# A nanobody against a cysteine hydrolase from Erysipelotrichales

The target is a cysteine hydrolase from Erysipelotrichales bacteria, or possibly one domain of it. The site is mostly loops, with a few helical residues.

Target sequence: MKTNLNNMNQILFVVDMVNGFCKEGAMADQSIMHIVKPIQELCEKIKPENRYFIADTHGVNDIEFTAFPQHCVKGEVESEVIDELKPYIQTPIIEKNSTNAFHAMKDHPALKDSEIDAYIITGCCSDICVLQFALTLKTYLNAQNIDKKVIVPKNAIETYNAPGHDAKQMNEVSYNLMKAAGIIVVDELN

Starting nanobody (VHH): QVQLVESGGGSVQAGGSLRLSCAASGYTFSIAFTGWFRQAPGKEREGVAALKWFGGRIYYADSVKGRFTVSLDNAKNTVYLQMNSLKPEDTALYYCAATRRSITNFEPAEKYDYWGQGTQVTVSA

Numbering runs sequentially along each chain and follows no antibody scheme. All structures and binding effects are predictions from modelled interfaces, not measurements.

The site spans target residues Glu24 to Gln30, Phe65 to Gln70 and Tyr160 to Asp166. Every substitution is in the binder, and each mutant is made from the running best, initially the starting design.

## The CDR2 aromatics and neighbouring loops

Phe54Leu + Ser102Trp changes CDR2 and CDR3 together. Phe54 rests against target Met27, Pro69 and Tyr160, and Ser102 against target Gly25 and Ala26. In this mutant, predicted binding is far weaker than in the running best. No reliable pose emerges, so new contacts cannot be read. Leucine may fill the ring's hydrophobic space poorly, or tryptophan may crowd the target loop.

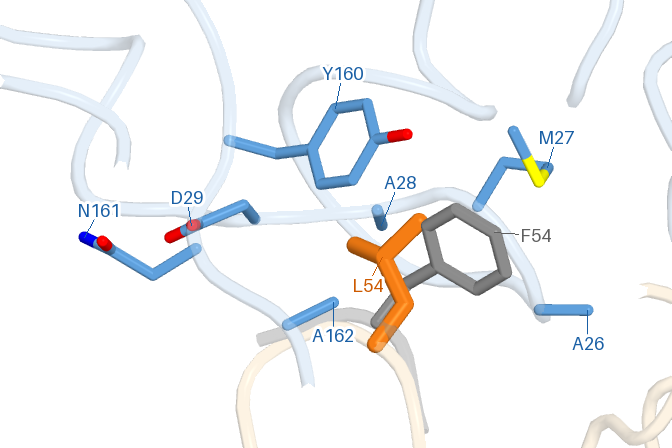
Phe54Leu near target Met27 and Tyr160, with the old side chain gray, the new one orange and target residues blue. Throughout, dashed lines are the polar contacts of just the one model drawn; a bond that most other predictions lack is treated as absent in the text.

Ser30Phe + Phe54Asp replaces the same ring along with Ser30 of CDR1, which grazes target Phe65, Thr66, Phe68 and Pro69. Carrying this pair, the modelled complex appears far less stable than the running best. The binder's placement becomes uncertain. A charge among nonpolar side chains is probably costly, though the bulk at position 30 may contribute.

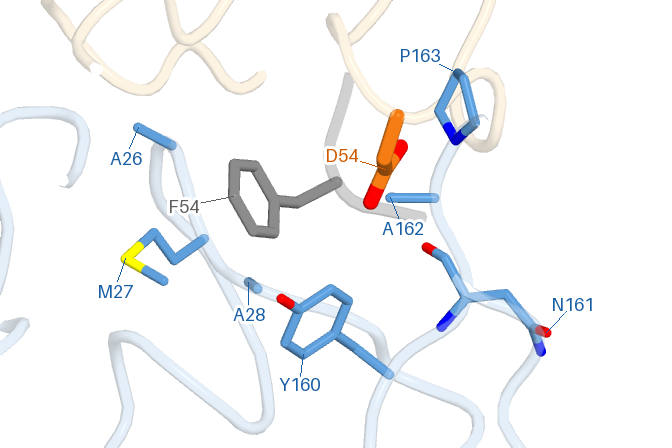
Phe54Asp, overlaid on the earlier pose, near target Met27, Tyr160 and Pro163.

Trp53Leu + Phe54Asn alters both adjacent CDR2 aromatics, of which Trp53 lies against target Pro163. Introduced into the running best, the pair produces a large predicted loss in binding. No dependable pose remains. Aromatic faces pack well on proline, so losing either ring could be responsible.

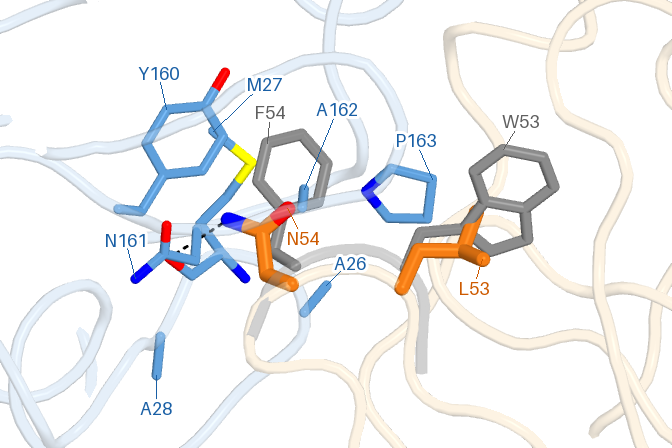
Trp53Leu + Phe54Asn near target Met27, Tyr160 and Pro163.

## CDR2 at the target backbone, and adjacent CDR1

Lys52Ile replaces a CDR2 lysine that hydrogen-bonds to the backbone of target Gly25, Ala26 and Ala28 and leans on Ala26. In the computational screen, it is predicted to weaken binding greatly. The binder has no settled position. The likely reason is that isoleucine's side chain cannot donate hydrogen bonds to the loop's carbonyl oxygens.

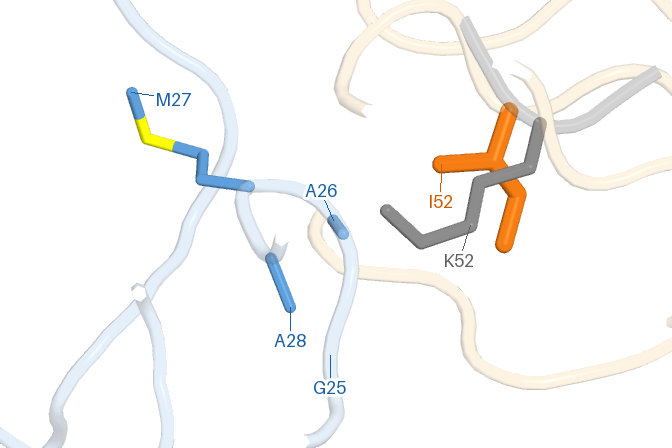
Lys52Ile beside target Gly25 to Ala28.

Ile31Val shortens a CDR1 residue that only brushes target Pro69. Under this substitution, interaction with the target is expected to be essentially unaffected. Valine brushes the same proline, while binder Lys52 loses its hydrogen bond to target Ala26. The missing methyl group seems to matter little, and the substitution is not kept.

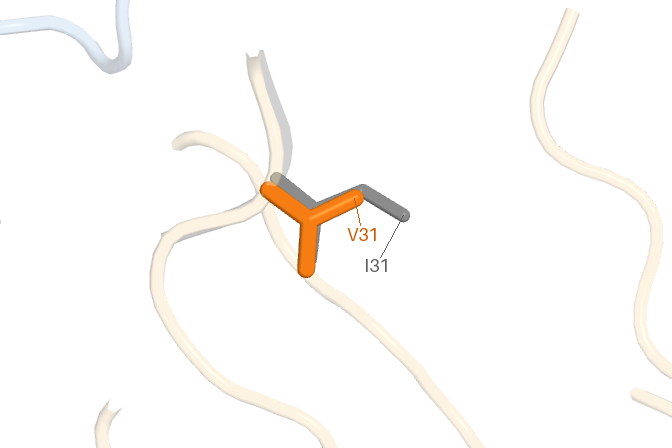
Ile31Val, with no target residue close enough to draw.

Phe33Asn + Phe54Asn changes a CDR1 residue with no steady target contact, plus the ring that meets target Met27, Pro69 and Tyr160. The binder bearing both is predicted to underperform the running best by a wide margin. Its pose is unresolved. Loss of the ring at 54 is again a plausible cause, although Phe33 may also support the binder's own loops.

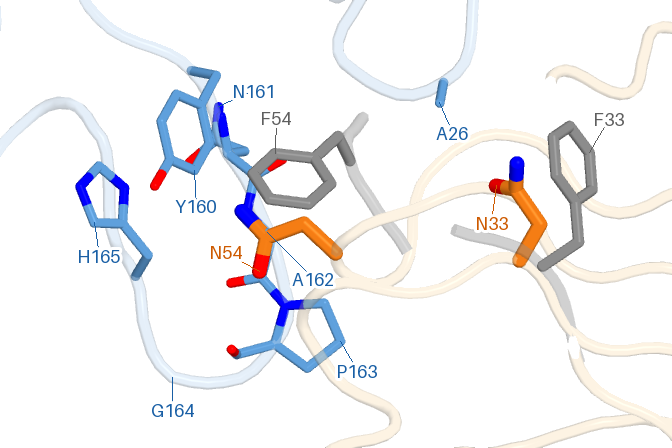
Phe33Asn + Phe54Asn, overlaid on the earlier pose, near target Ala26, Tyr160 and Pro163.

Lys52Trp puts an indole where lysine bonds to the backbone of target Gly25, Ala26 and Ala28. In this mutant, computed binding is far weaker than in the running best. No trustworthy pose results. Tryptophan has a hydrogen-bond donor, but its rigid, bulky ring probably cannot present it as lysine does.

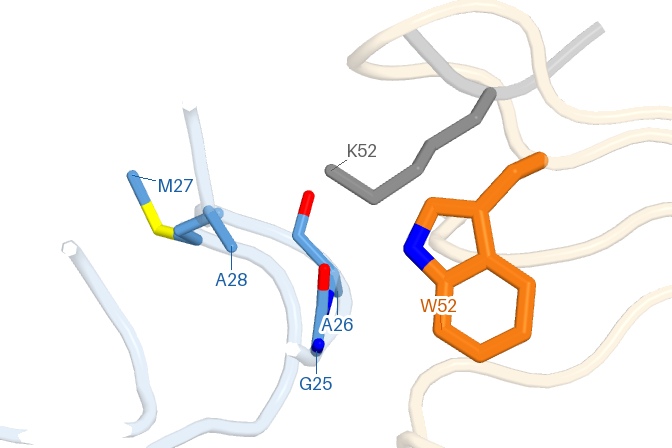
Lys52Trp beside target Gly25 to Ala28.

Lys52Asp reverses the charge facing that same stretch of backbone. Carrying it, the modelled complex appears much less stable than the running best. Its contacts cannot be assigned, but a short, negative side chain is presumably a poor partner for carbonyl oxygens.

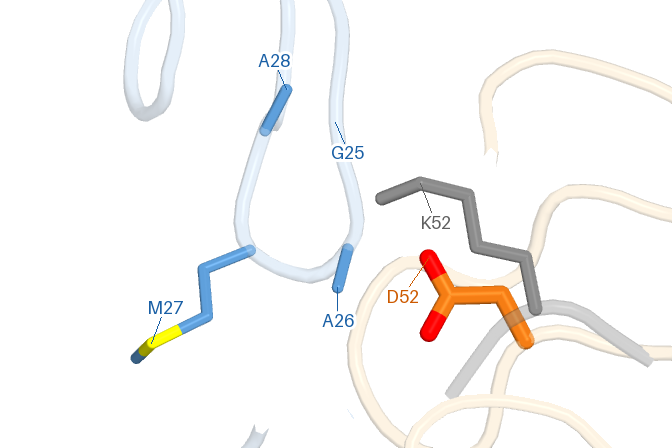
Lys52Asp, overlaid on the earlier pose, beside target Gly25 to Ala28.

Gly55Gln adds a side chain to a CDR2 residue whose backbone hydrogen-bonds to that of target Asn161. Introduced into the running best, it produces almost no net change in predicted binding. Gln55 lies against target Asp29 in place of that bond, and binder Ser102 gains a hydrogen bond to the backbone of target Ala26. Meanwhile binder Lys52 loses its bonds to target Ala26 and Ala28, and binder Ala32 comes away from target Ala26. Gains and losses seem to cancel, and glycine stays.

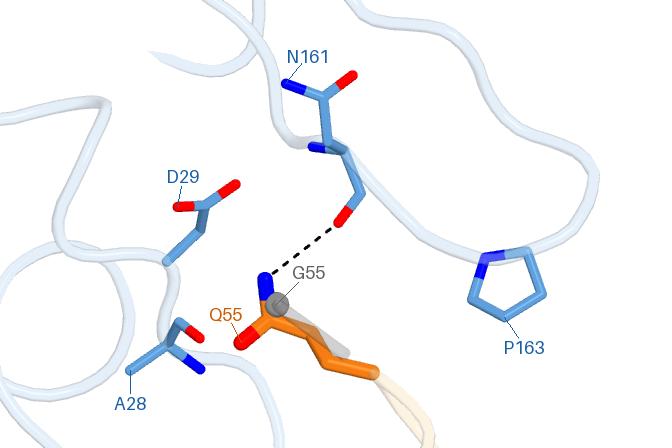
Gly55Gln near target Ala28, Asp29 and Asn161.

Lys52Met keeps a long, flexible chain but removes the amino group from the residue bonded to target Gly25, Ala26 and Ala28. In the screen, it is predicted to weaken binding sharply. No convincing pose is found. Because methionine approximates lysine's shape, this points to the charged, hydrogen-bonding tip as the important feature.

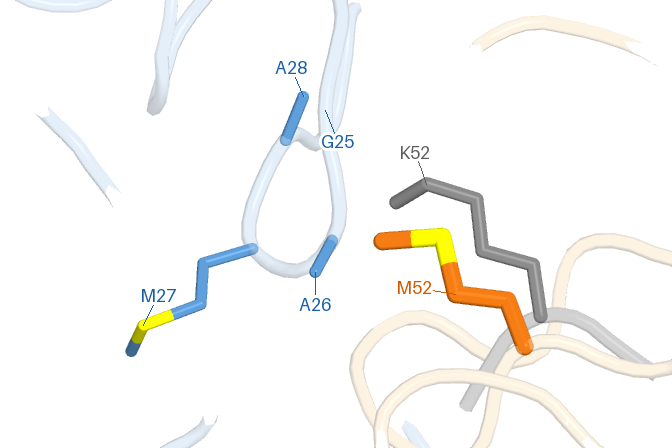
Lys52Met beside target Gly25 to Ala28.

Gly55Tyr places a ring at the glycine paired with target Asn161. Under this substitution, interaction with the target is expected to be strongly disfavoured. The binder cannot be placed reliably. Since glutamine is tolerated here, the problem may be rigid bulk that cannot bend away from the target.

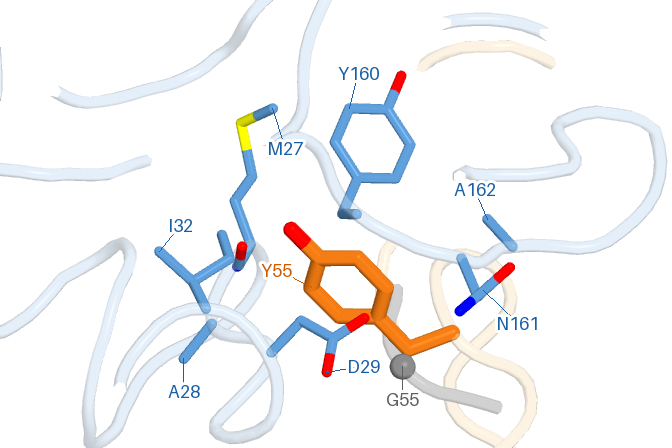
Gly55Tyr, overlaid on the earlier pose, near target Asp29, Tyr160 and Asn161.

## CDR3 alongside CDR2

Phe54Tyr + Ser102Tyr is made on the still unchanged starting design, where Phe54 meets target Met27, Pro69 and Tyr160, and Ser102 meets target Gly25 and Ala26. The binder bearing both is predicted to outperform the running best, and takes its place. Tyr54 retains the old ring's partners. Tyr102 still covers target Gly25 and Ala26, and reaches Glu24 with both packing and a hydrogen bond. Binder Ser30 also settles against target Phe68. The added reach at 102 is a plausible source of the gain, but neither substitution is tested alone.

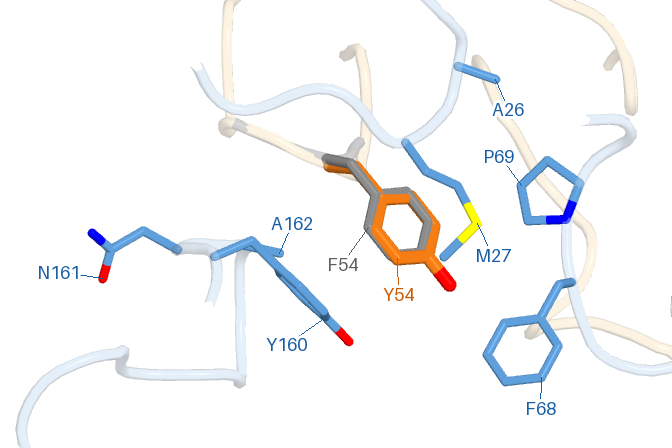
Phe54Tyr among target Met27, Phe68, Pro69 and Tyr160.

Ile103Leu changes a CDR3 residue that makes no lasting contact with the target. In this mutant, predicted binding is stronger than in the running best, and the substitution is carried forward. Leu103 has no lasting contact either, but the interface shifts elsewhere. Binder Phe29 meets target His165, and binder Ser30 and Asp73 form backbone-to-backbone hydrogen bonds with target Ala67 and Gly164, respectively. Binder Asn74 stops packing against target Gly164, and binder Arg100 loses its backbone bond to target Gln70. The effect is probably indirect, perhaps through the shape of CDR3.

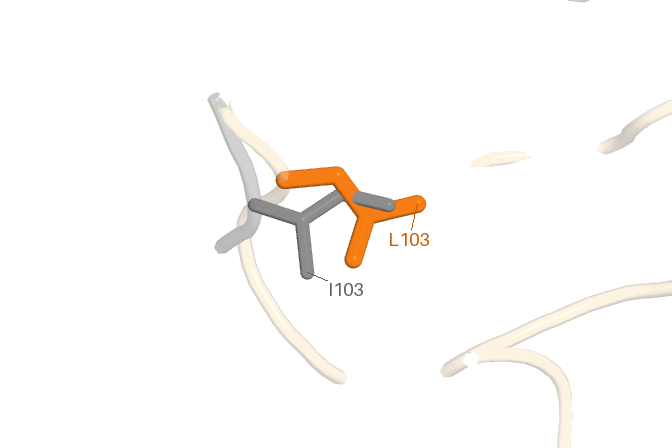
Ile103Leu, with no target residue near enough to show.

Lys52Phe swaps the lysine facing target Gly25, Ala26 and Ala28 for a nonpolar ring. Carrying it, the modelled complex appears far less stable than the running best, so lysine stays. There is no clear pose. As with the other replacements here, the missing amino group is the likely cause.

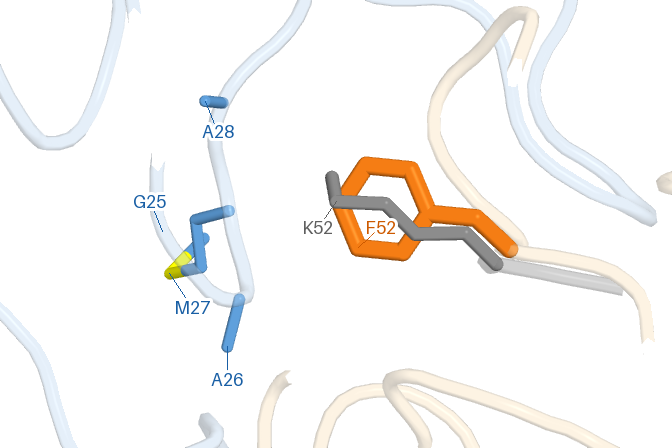
Lys52Phe, overlaid on the earlier pose, beside target Gly25 to Ala28.

Glu107Lys reverses the charge of a CDR3 residue with no consistent target contact. Introduced into the running best, it produces a predicted gain in binding and is kept. Lys107 finds no consistent target partner, and the only contact change is the loss of a backbone hydrogen bond between binder Asn74 and target Gly164. The contacts do not explain the gain.

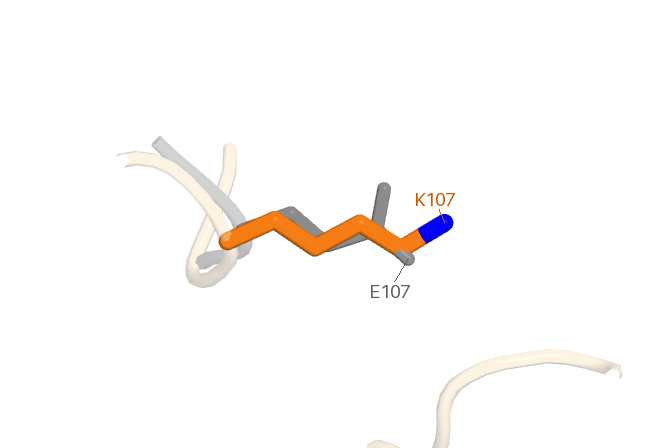
Glu107Lys, with no target residue close enough to draw.

## The interface as a whole

The best design carries Phe54Tyr + Ser102Tyr + Ile103Leu + Glu107Lys. It is predicted to bind far better than the start, and its interface is modelled with confidence.

Final sequence: QVQLVESGGGSVQAGGSLRLSCAASGYTFSIAFTGWFRQAPGKEREGVAALKWYGGRIYYADSVKGRFTVSLDNAKNTVYLQMNSLKPEDTALYYCAATRRYLTNFKPAEKYDYWGQGTQVTVSA

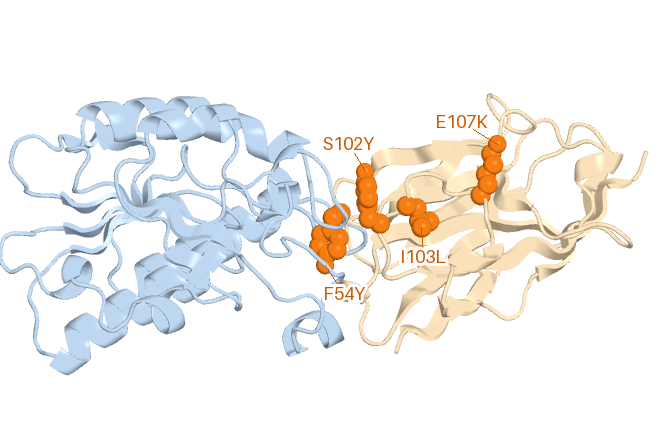
The whole final complex, with the target pale blue, the binder pale orange and side chains that differ from the start as orange spheres.

The predictions favour a binder centred on CDR2. Position 52 calls for lysine, hydrogen-bonded to the backbone of target Gly25, Ala26 and Ala28. Position 54 appears to need phenylalanine or tyrosine against target Met27, Pro69 and Tyr160, although every mutant there includes a second substitution. Trp53 on target Pro163 is best retained, on similarly indirect evidence. Glycine suits position 55, where glutamine is tolerated without benefit.

In CDR3, the predictions favour Tyr102 reaching target Glu24, at least alongside Tyr54, with Leu103 and Lys107 apparently helping indirectly. Around this core, binder Phe29, Ser30, Ala32 and Arg100 engage the target between Phe65 and Pro69, and binder Arg57 forms a salt bridge with target Glu24. Framework residues Leu72, Asp73 and Lys76 meet target Ala162 to Gly164. None of these surrounding positions is tested individually.

The predictions argue against hydrophobic, aromatic or acidic replacements for Lys52, against leucine or small polar residues at 54, and against a bulky ring at 55.